# Editing a minibinder against beta-N-acetylhexosaminidase

The target is beta-N-acetylhexosaminidase from Thermodesulfobacteriaceae.

Target sequence: MFKTIGQVFLVKPGSLSAEEKELYRDLQFTNFIFFKEHFQEDFPEFLDRLKASVDSFNFLAIDQEGGRVCRIPGEFPSPLEISLNYQKNKDLSLVKKWAQSLAKTVVEKGLNLNLAPVVDLAGEEAPEFLRSRTLGNDPELVKFLGEIFISEHKKQGCFCCVKHFPGLDEVTIDPHKDLPEKEKINSSSLEVFRFFAEKGVPFFMTTHLIVKSLDVLPATFSLKVIKLLRDNLGFKGCIITDDLNMGALGKWELSERIVLSLASGHNFLIFCGTFEELAYHLFEIKTEIEKSPTLRERLSESFYVLDRVKRWIYE

Starting binder: DDDDDDDDNEELIKEFNREWKDFKKFYKDFQEKVKEKGGSEDIEKMRREFFRMLRRLLRMYEEIYSRQ

Structure prediction before any mutation:
Amino acid sequence: MFKTIGQVFLVKPGSLSAEEKELYRDLQFTNFIFFKEHFQEDFPEFLDRLKASVDSFNFLAIDQEGGRVCRIPGEFPSPLEISLNYQKNKDLSLVKKWAQSLAKTVVEKGLNLNLAPVVDLAGEEAPEFLRSRTLGNDPELVKFLGEIFISEHKKQGCFCCVKHFPGLDEVTIDPHKDLPEKEKINSSSLEVFRFFAEKGVPFFMTTHLIVKSLDVLPATFSLKVIKLLRDNLGFKGCIITDDLNMGALGKWELSERIVLSLASGHNFLIFCGTFEELAYHLFEIKTEIEKSPTLRERLSESFYVLDRVKRWIYE
Amino acid sequence: DDDDDDDDNEELIKEFNREWKDFKKFYKDFQEKVKEKGGSEDIEKMRREFFRMLRRLLRMYEEIYSRQ
């Protein structure tokens, strides 16, 4: 079980020294996330060297949302611009071309998971860190455009991830800085997430947010929030954390963040800090796995879910 | 029976604990160096040494538990 622990992590690759690559192989780190600094002229060679470190890869991921959040350079309208244009002009071909262009960019770099679309509802009063990343405030429009986004990615062999459950609507604090809270989940937001859960999308990403009516813990550590997604909304795919390195989680040590998120029922853990920082905590994580039958059961579920979601692309 | 394997395992555990303490200290020094100025050649050498130490600790840990 610990020899395959890397399979439940989505990590940023380092410099790819021989020593680093040997650890990727030893513990089966098979999932990697990429940022702007990776997309230099030598990225194809870098990716080839990374792929040579393990027998196979599962997920090679990126945040290619459009607009402000694009790691691969290019001219991509924001999701909000696309939504506003569609409301005014009903230009379906523009929406499809936009989604196709984002997916093509990801796939042409040799990647297969775009951590998008953002389906958080946001009105004109929403904070700047969020508003332009969204498809707007109309639940029916967000469902429609989000489904097109996912469908166009799937046609190109690219997985998607709906984010950020249970919703960043009405949140004013940026989770990169501190831990936001809200009283309850907006019913319109819940309808949007339910729609995508029922459509059987492969990934949902949670966010570092306390929903006070549900739990004293952030969604990242909350069994109650995960049960809402699994039992109430019926989501059967892979539940992935937001980046465990974000400032919202500063109160917890990294090993605590990992153990608590697994115990709550998350299947896949994002950590965008340095790989050596994660690796430093591996012994503590190993010890916790050995002590806890519950944690071992969660890991077995995660391996099963991560393997099963691969089939989505062929269905 | 002569407990040669048990004596060797006790010695391996002592060595592991000693190296584990050294590793934790090394990591703290590494973190401080990165804060001062990340991306230097000295930082890359320390990063490679970090992974060497960690992989050695993982091999020792597995050998200890394979004996009991």

Every structure and outcome here comes from computation, not measurement.

## Step 1: Phe51 to Arg, Leu58 to Phe

Predicted binding is severely impaired when the binder takes Phe51 to Arg and Leu58 to Phe. Both sit on its second helix, where Phe51 originally nestles among target Glu19, Glu20, Leu23, Phe275 and Glu276, and Leu58 meets target Phe283. The variant cannot be placed reliably. Arginine might suit the glutamates, but probably makes a poor partner for Leu23 and Phe275. The starting design stays.

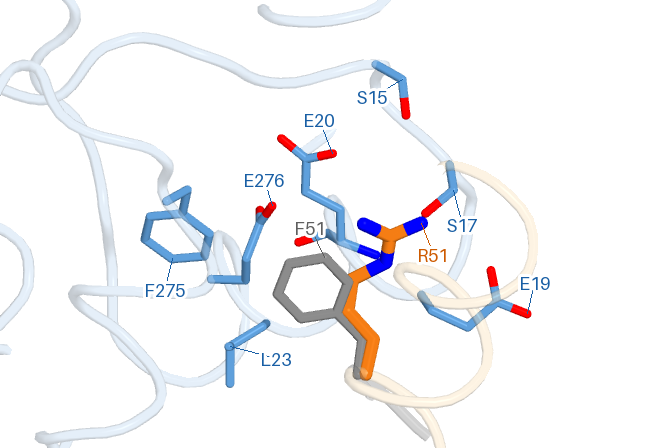
Binder Phe51 (gray) to Arg (orange), overlaid on the earlier pose, with target residues including Glu19, Leu23 and Phe275 in blue. Throughout, dashed lines are the polar contacts of just the one model drawn; the discussion ignores those that don't recur across predictions.

## Step 2: Phe51 to Lys, Leu57 to Ile

Changing Phe51 to Lys and Leu57 to Ile in the binder greatly weakens modelled binding. Again no convincing complex emerges. Isoleucine keeps the hydrophobic character of Leu57, which lay against target Phe283, so the likelier culprit is the exchange of a well-packed ring for a flexible, charged chain.

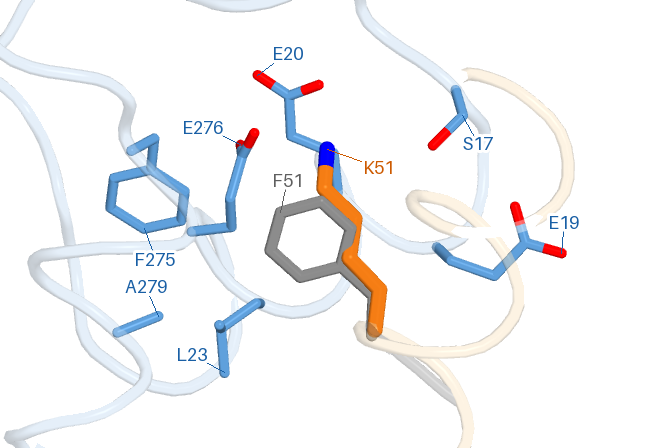
Binder Phe51 to Lys, overlaid on the earlier pose beside target Glu20, Leu23, Phe275 and Glu276.

## Step 3: Leu57 to Val, Leu58 to Met

The binder bearing Leu57 to Val and Leu58 to Met is predicted to stick worse than the best design so far. Both positions still touch target Phe283, and methionine also reaches target Leu23. Elsewhere, the binder's first helix gains contacts with target Tyr280 and His281, while its second loses some with target Ser15, Ser17 and Ala279. The helices may be seated less favorably.

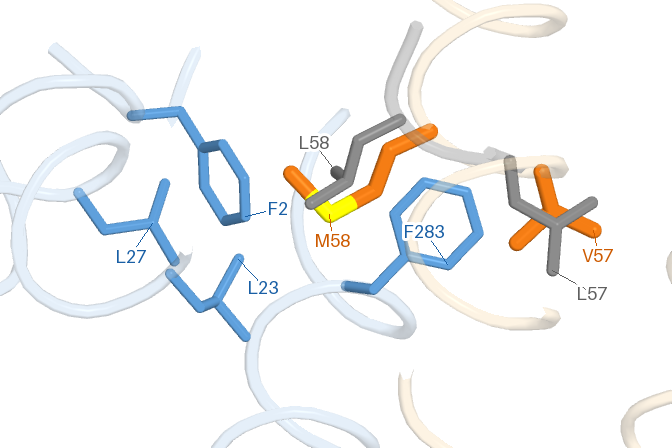
Binder Leu57 to Val and Leu58 to Met, with target Phe2, Leu23, Leu27 and Phe283.

## Step 4: Tyr27 to Met, Glu62 to Ala

With Tyr27 to Met and Glu62 to Ala, the binder is expected to engage far less tightly than the best design so far. Tyr27, on its first helix, rested against target Tyr280, while Glu62, on its second, only grazed target Lys3. The new arrangement is uncertain, but losing either the aromatic pairing or an acid near that lysine could matter.

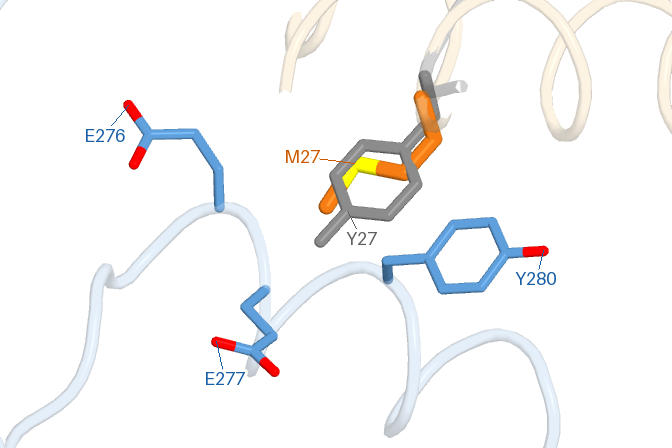
Binder Tyr27 to Met near target Glu276, Glu277 and Tyr280.

## Step 5: Tyr27 to Glu, Arg47 to Lys

Tyr27 to Glu with Arg47 to Lys makes for a much looser predicted binder. There is no dependable pose to read, but glutamate would replace the ring on target Tyr280 with a negative charge near target Glu276 and Glu277. Lysine stays positive, yet may not reproduce the salt bridge from binder Arg47 to target Glu276.

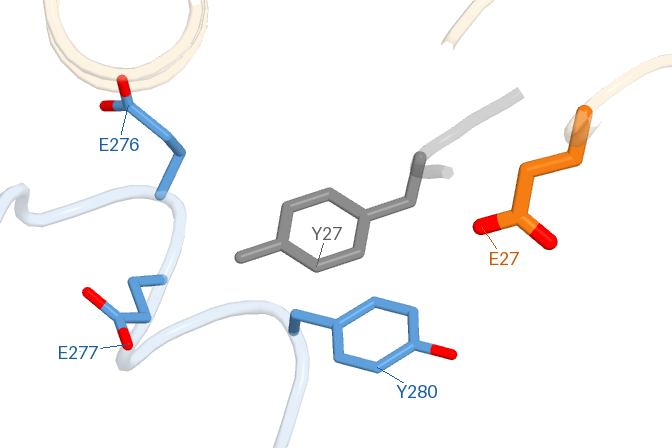
Binder Tyr27 to Glu, superposed on the earlier pose, with target Glu276, Glu277 and Tyr280.

## Step 6: Arg48 to Gln, Tyr61 to Ile

Computed binding suffers badly under the binder edits Arg48 to Gln and Tyr61 to Ile. Arg48 lay along target Ser17 and Glu19. Further down the same helix, Tyr61 touched target Phe283 and Lys286 and hydrogen-bonded to Glu290. Isoleucine cannot make that bond, but with the placement unresolved, neither edit can be singled out.

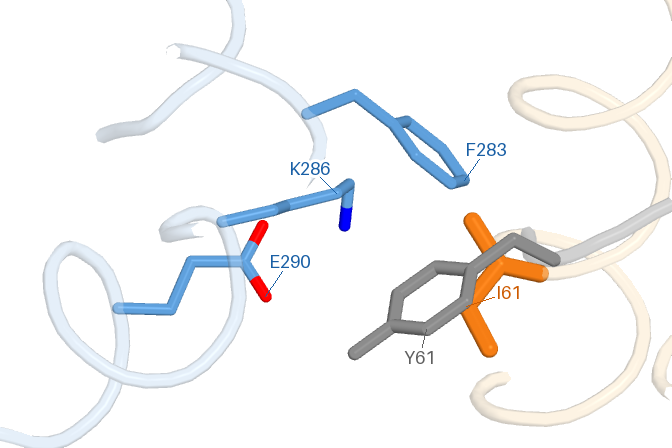
Binder Tyr61 to Ile beside target Phe283, Lys286 and Glu290.

## Step 7: Phe23 to Tyr, Arg55 to Asn

Changing Phe23 to Tyr and Arg55 to Asn in the binder leaves predicted binding about as it is. Tyr23 keeps target Tyr280 and adds Phe283. Asn55 gives up salt bridges to target Glu22 and Asp26 but hydrogen-bonds to the backbone of target Glu19, while binder Arg59 takes up a bridge to Glu22. Gains and losses appear to cancel, and neither edit is kept.

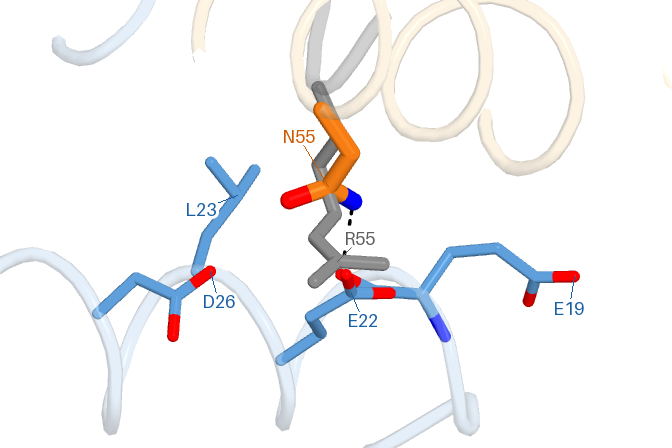
Binder Arg55 to Asn with target Glu19, Glu22, Leu23 and Asp26.

## Step 8: Arg48 to Thr, Phe51 to Val

The binder carrying Arg48 to Thr and Phe51 to Val is modelled as sticking far worse than the best design so far. It finds no well-defined seat. Valine is hydrophobic but probably too short to span target Leu23 and Phe275 as the ring did, and threonine may forfeit the contacts with target Ser17 and Glu19. Both are also beta-branched, which helices tend to disfavor.

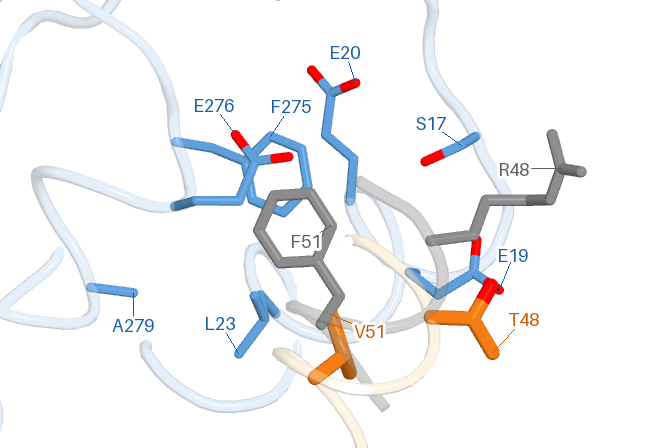
Binder Phe51 to Val and Arg48 to Thr near target Ser17, Glu19, Leu23 and Phe275.

## Step 9: Arg52 to His, Arg55 to His

With Arg52 to His and Arg55 to His, the binder is predicted to engage much less tightly than the best design so far. His52 makes no lasting contact, so the salt bridge to target Glu19 goes. His55 bonds to that glutamate's backbone but loses the bridges to target Glu22 and Asp26. Since replacing binder Arg55 was tolerated in step 7, the trouble may be losing Arg52, or both charges together.

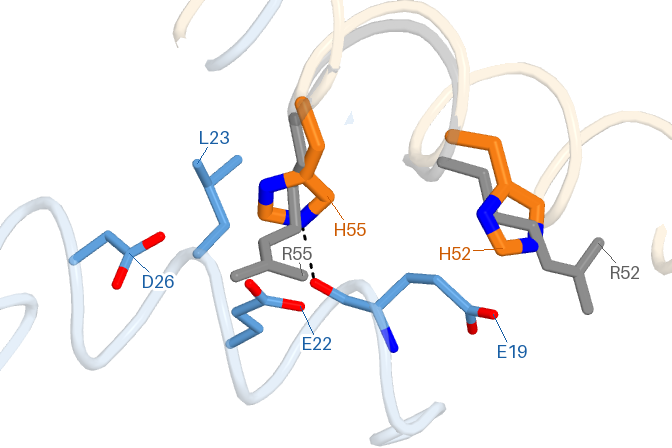
Binder Arg52 to His and Arg55 to His with target Glu19, Glu22, Leu23 and Asp26.

## Step 10: Glu44 to Asp, Phe50 to Met

Glu44 to Asp with Phe50 to Met is expected to make the binder far looser. The shorter Asp44 drops the hydrogen bond to target Ser15. Binder Phe50 covered target Glu276, Ala279 and Tyr280, whereas methionine holds only Glu276. Binder Phe16 and Tyr61 also leave target Phe283, and new contacts elsewhere apparently do not compensate.

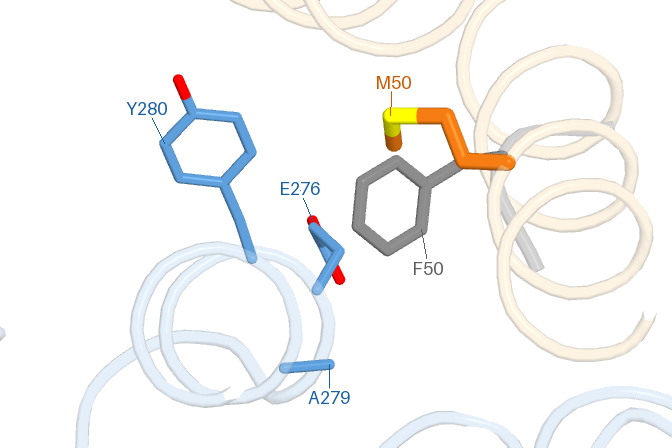
Binder Phe50 to Met beside target Glu276, Ala279 and Tyr280.

## Step 11: Arg47 to Phe, Leu58 to Asp

Modelled binding is heavily impaired by the binder edits Arg47 to Phe and Leu58 to Asp. No trustworthy pose results, and either edit could be responsible. Phenylalanine cannot form the salt bridge to target Glu276, and aspartate would put a charge against hydrophobic target Phe283.

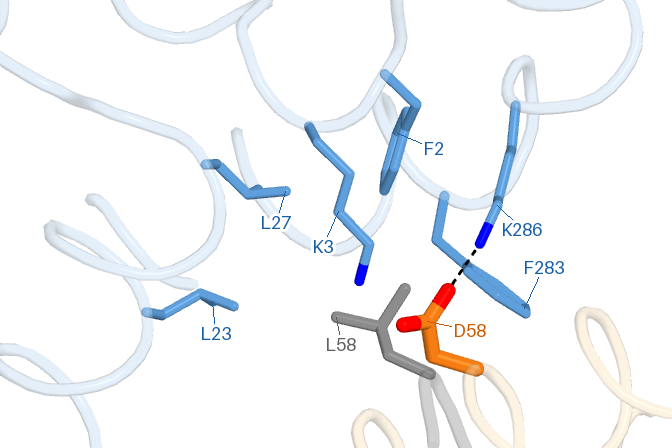
Binder Leu58 to Asp among target Phe2, Leu23, Leu27 and Phe283.

## Step 12: Tyr27 to Ala, Arg48 to Ala

Changing Tyr27 to Ala and Arg48 to Ala in the binder sharply weakens predicted binding. The complex is left ill-defined. Methyl groups presumably cannot replace the ring on target Tyr280 or the long chain across target Ser17 and Glu19. The starting binder remains the best design so far.

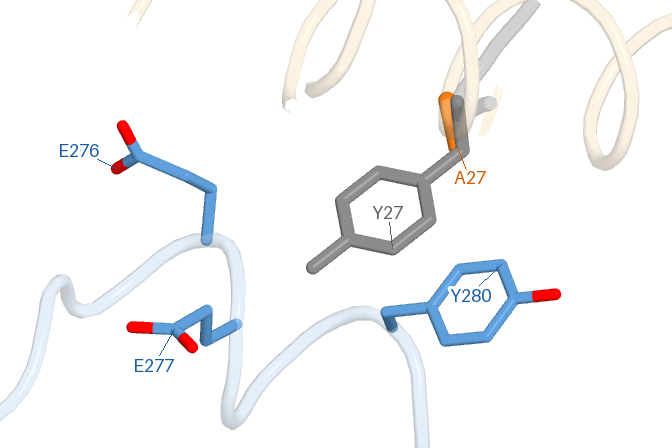
Binder Tyr27 to Ala with target Glu276, Glu277 and Tyr280.

## Step 13: Phe51 to Tyr, Leu58 to Ile

The binder bearing Phe51 to Tyr and Leu58 to Ile is predicted to stick better than the best design so far. Tyr51 preserves the ring's packing and adds a hydrogen bond to target Glu276, which suits a hydrophobic patch edged with acids. Ile58 keeps target Phe283 and picks up Phe2 and Leu27.

The binder's first helix also gains contacts through Phe16 and Trp20, although hydrogen bonds to target Ser15 and Glu290 drop out elsewhere. Either edit or both could account for the gain, and both are carried forward.

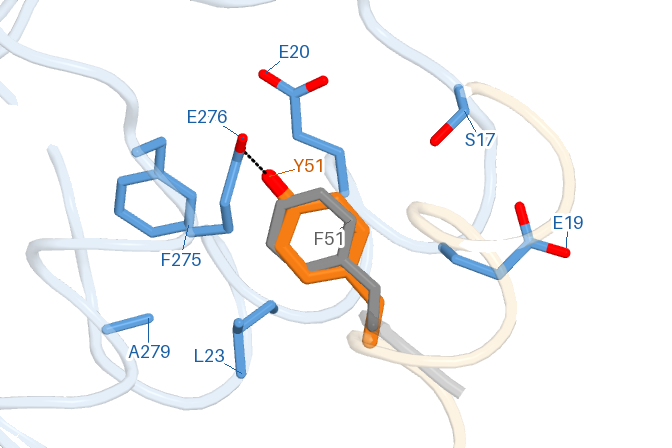
Binder Phe51 to Tyr among target Glu19, Glu20, Leu23, Phe275 and Glu276.

## Step 14: Trp20 to Asp, Tyr61 to Phe

With Trp20 to Asp and Tyr61 to Phe, the binder is computed to engage more tightly than the best design so far. Trp20 lay across target Tyr280, Phe283 and Glu284, whereas aspartate only brushes Phe283. Phe61 stays on target Lys286 and Glu290 but leaves Phe283. Its missing hydroxyl may cost little, since the bond to Glu290 had already gone, but these contacts do not explain the improvement. Both edits are kept.

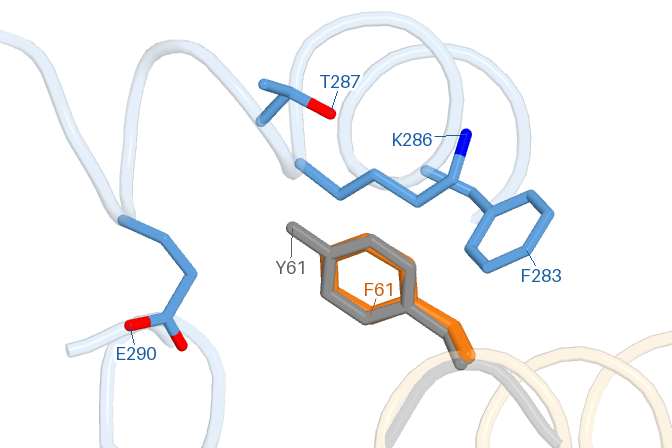
Binder Tyr61 to Phe with target Phe283, Lys286, Thr287 and Glu290.

## Step 15: Phe23 to Leu, Lys24 to Arg

Phe23 to Leu with Lys24 to Arg is predicted to make the binder neither appreciably tighter nor looser. Binder Leu23 only skims target Tyr280 and Phe283. Arg24 hydrogen-bonds to target Tyr280 and forms a salt bridge with Glu284, but also approaches the positive target Lys286. Repulsion and thinner packing may offset the new bonds, and neither edit is kept.

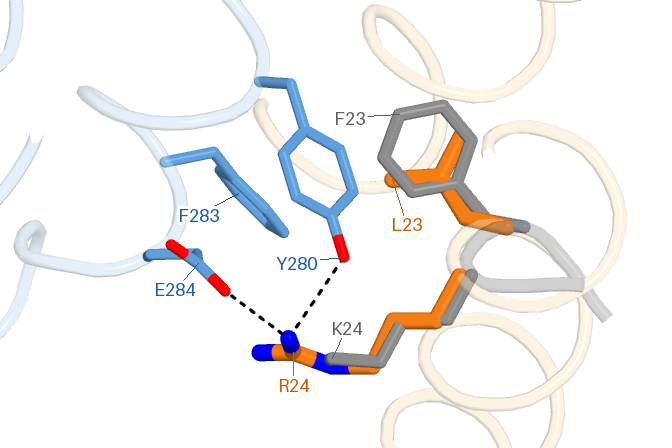
Binder Lys24 to Arg and Phe23 to Leu beside target Tyr280, Phe283 and Glu284.

## Step 16: Phe23 to Leu, Glu41 to Asp

Predicted binding is essentially preserved under the binder edits Phe23 to Leu and Glu41 to Asp. Position 41 has no persistent target contact with either acid. Leucine again makes only glancing contact with target Tyr280 and Phe283, while binder Leu54 gains target Leu23. The ring at binder position 23 thus seems dispensable, though neither edit is carried forward.

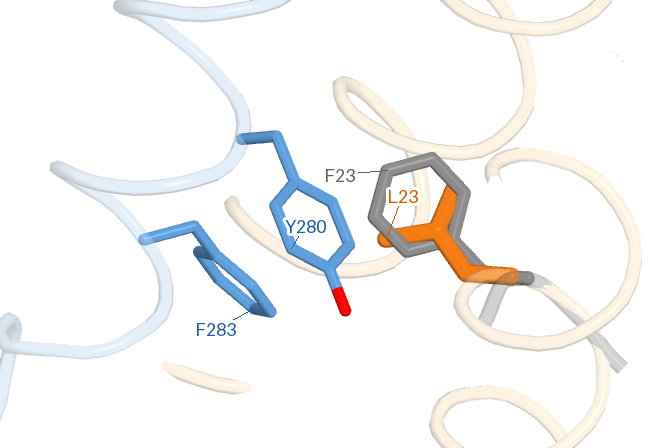
Binder Phe23 to Leu with target Tyr280 and Phe283.

## The resulting design

The overall best is the design from step 14, with Trp20 to Asp, Phe51 to Tyr, Leu58 to Ile and Tyr61 to Phe. It is predicted to bind far better than the start, through a confidently modelled interface.

Final binder: DDDDDDDDNEELIKEFNREDKDFKKFYKDFQEKVKEKGGSEDIEKMRREFYRMLRRLIRMFEEIYSRQ

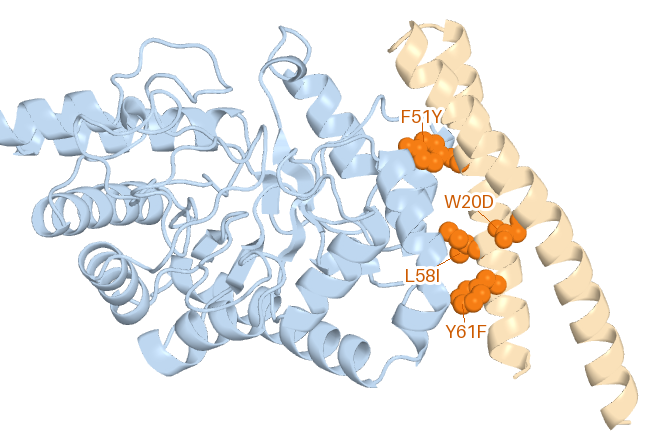
The final complex, with the target pale blue, the binder pale orange and its edited Asp20, Tyr51, Ile58 and Phe61 side chains as orange spheres.

## What this target wants

The predictions favor a hydrophobic and aromatic core on the binder's second helix, though paired edits make each position's role an inference. Position 51 does best with a ring against target Leu23 and Phe275, and tyrosine there also bonds to target Glu276. Binder Phe50 covers target Tyr280, while the aliphatic binder residues Leu54, Leu57 and Ile58 gather around target Phe283.

Around that core, the predictions favor arginines at binder positions 47, 52 and 55, facing target Glu276, Glu19 and the Glu22 and Asp26 pair respectively. They also favor keeping binder Arg48 along target Ser17 and Glu19, binder Tyr27 on target Tyr280, and a ring at binder position 61 beside target Lys286 and Glu290. There is latitude at binder positions 20, 23 and 24, and some at 55.

The binder changes to avoid, on these predictions, are a charged or small side chain at 51, an acid at 58, loss of the rings at 27, 50 or 61, and removal of Arg52 and Arg55 together.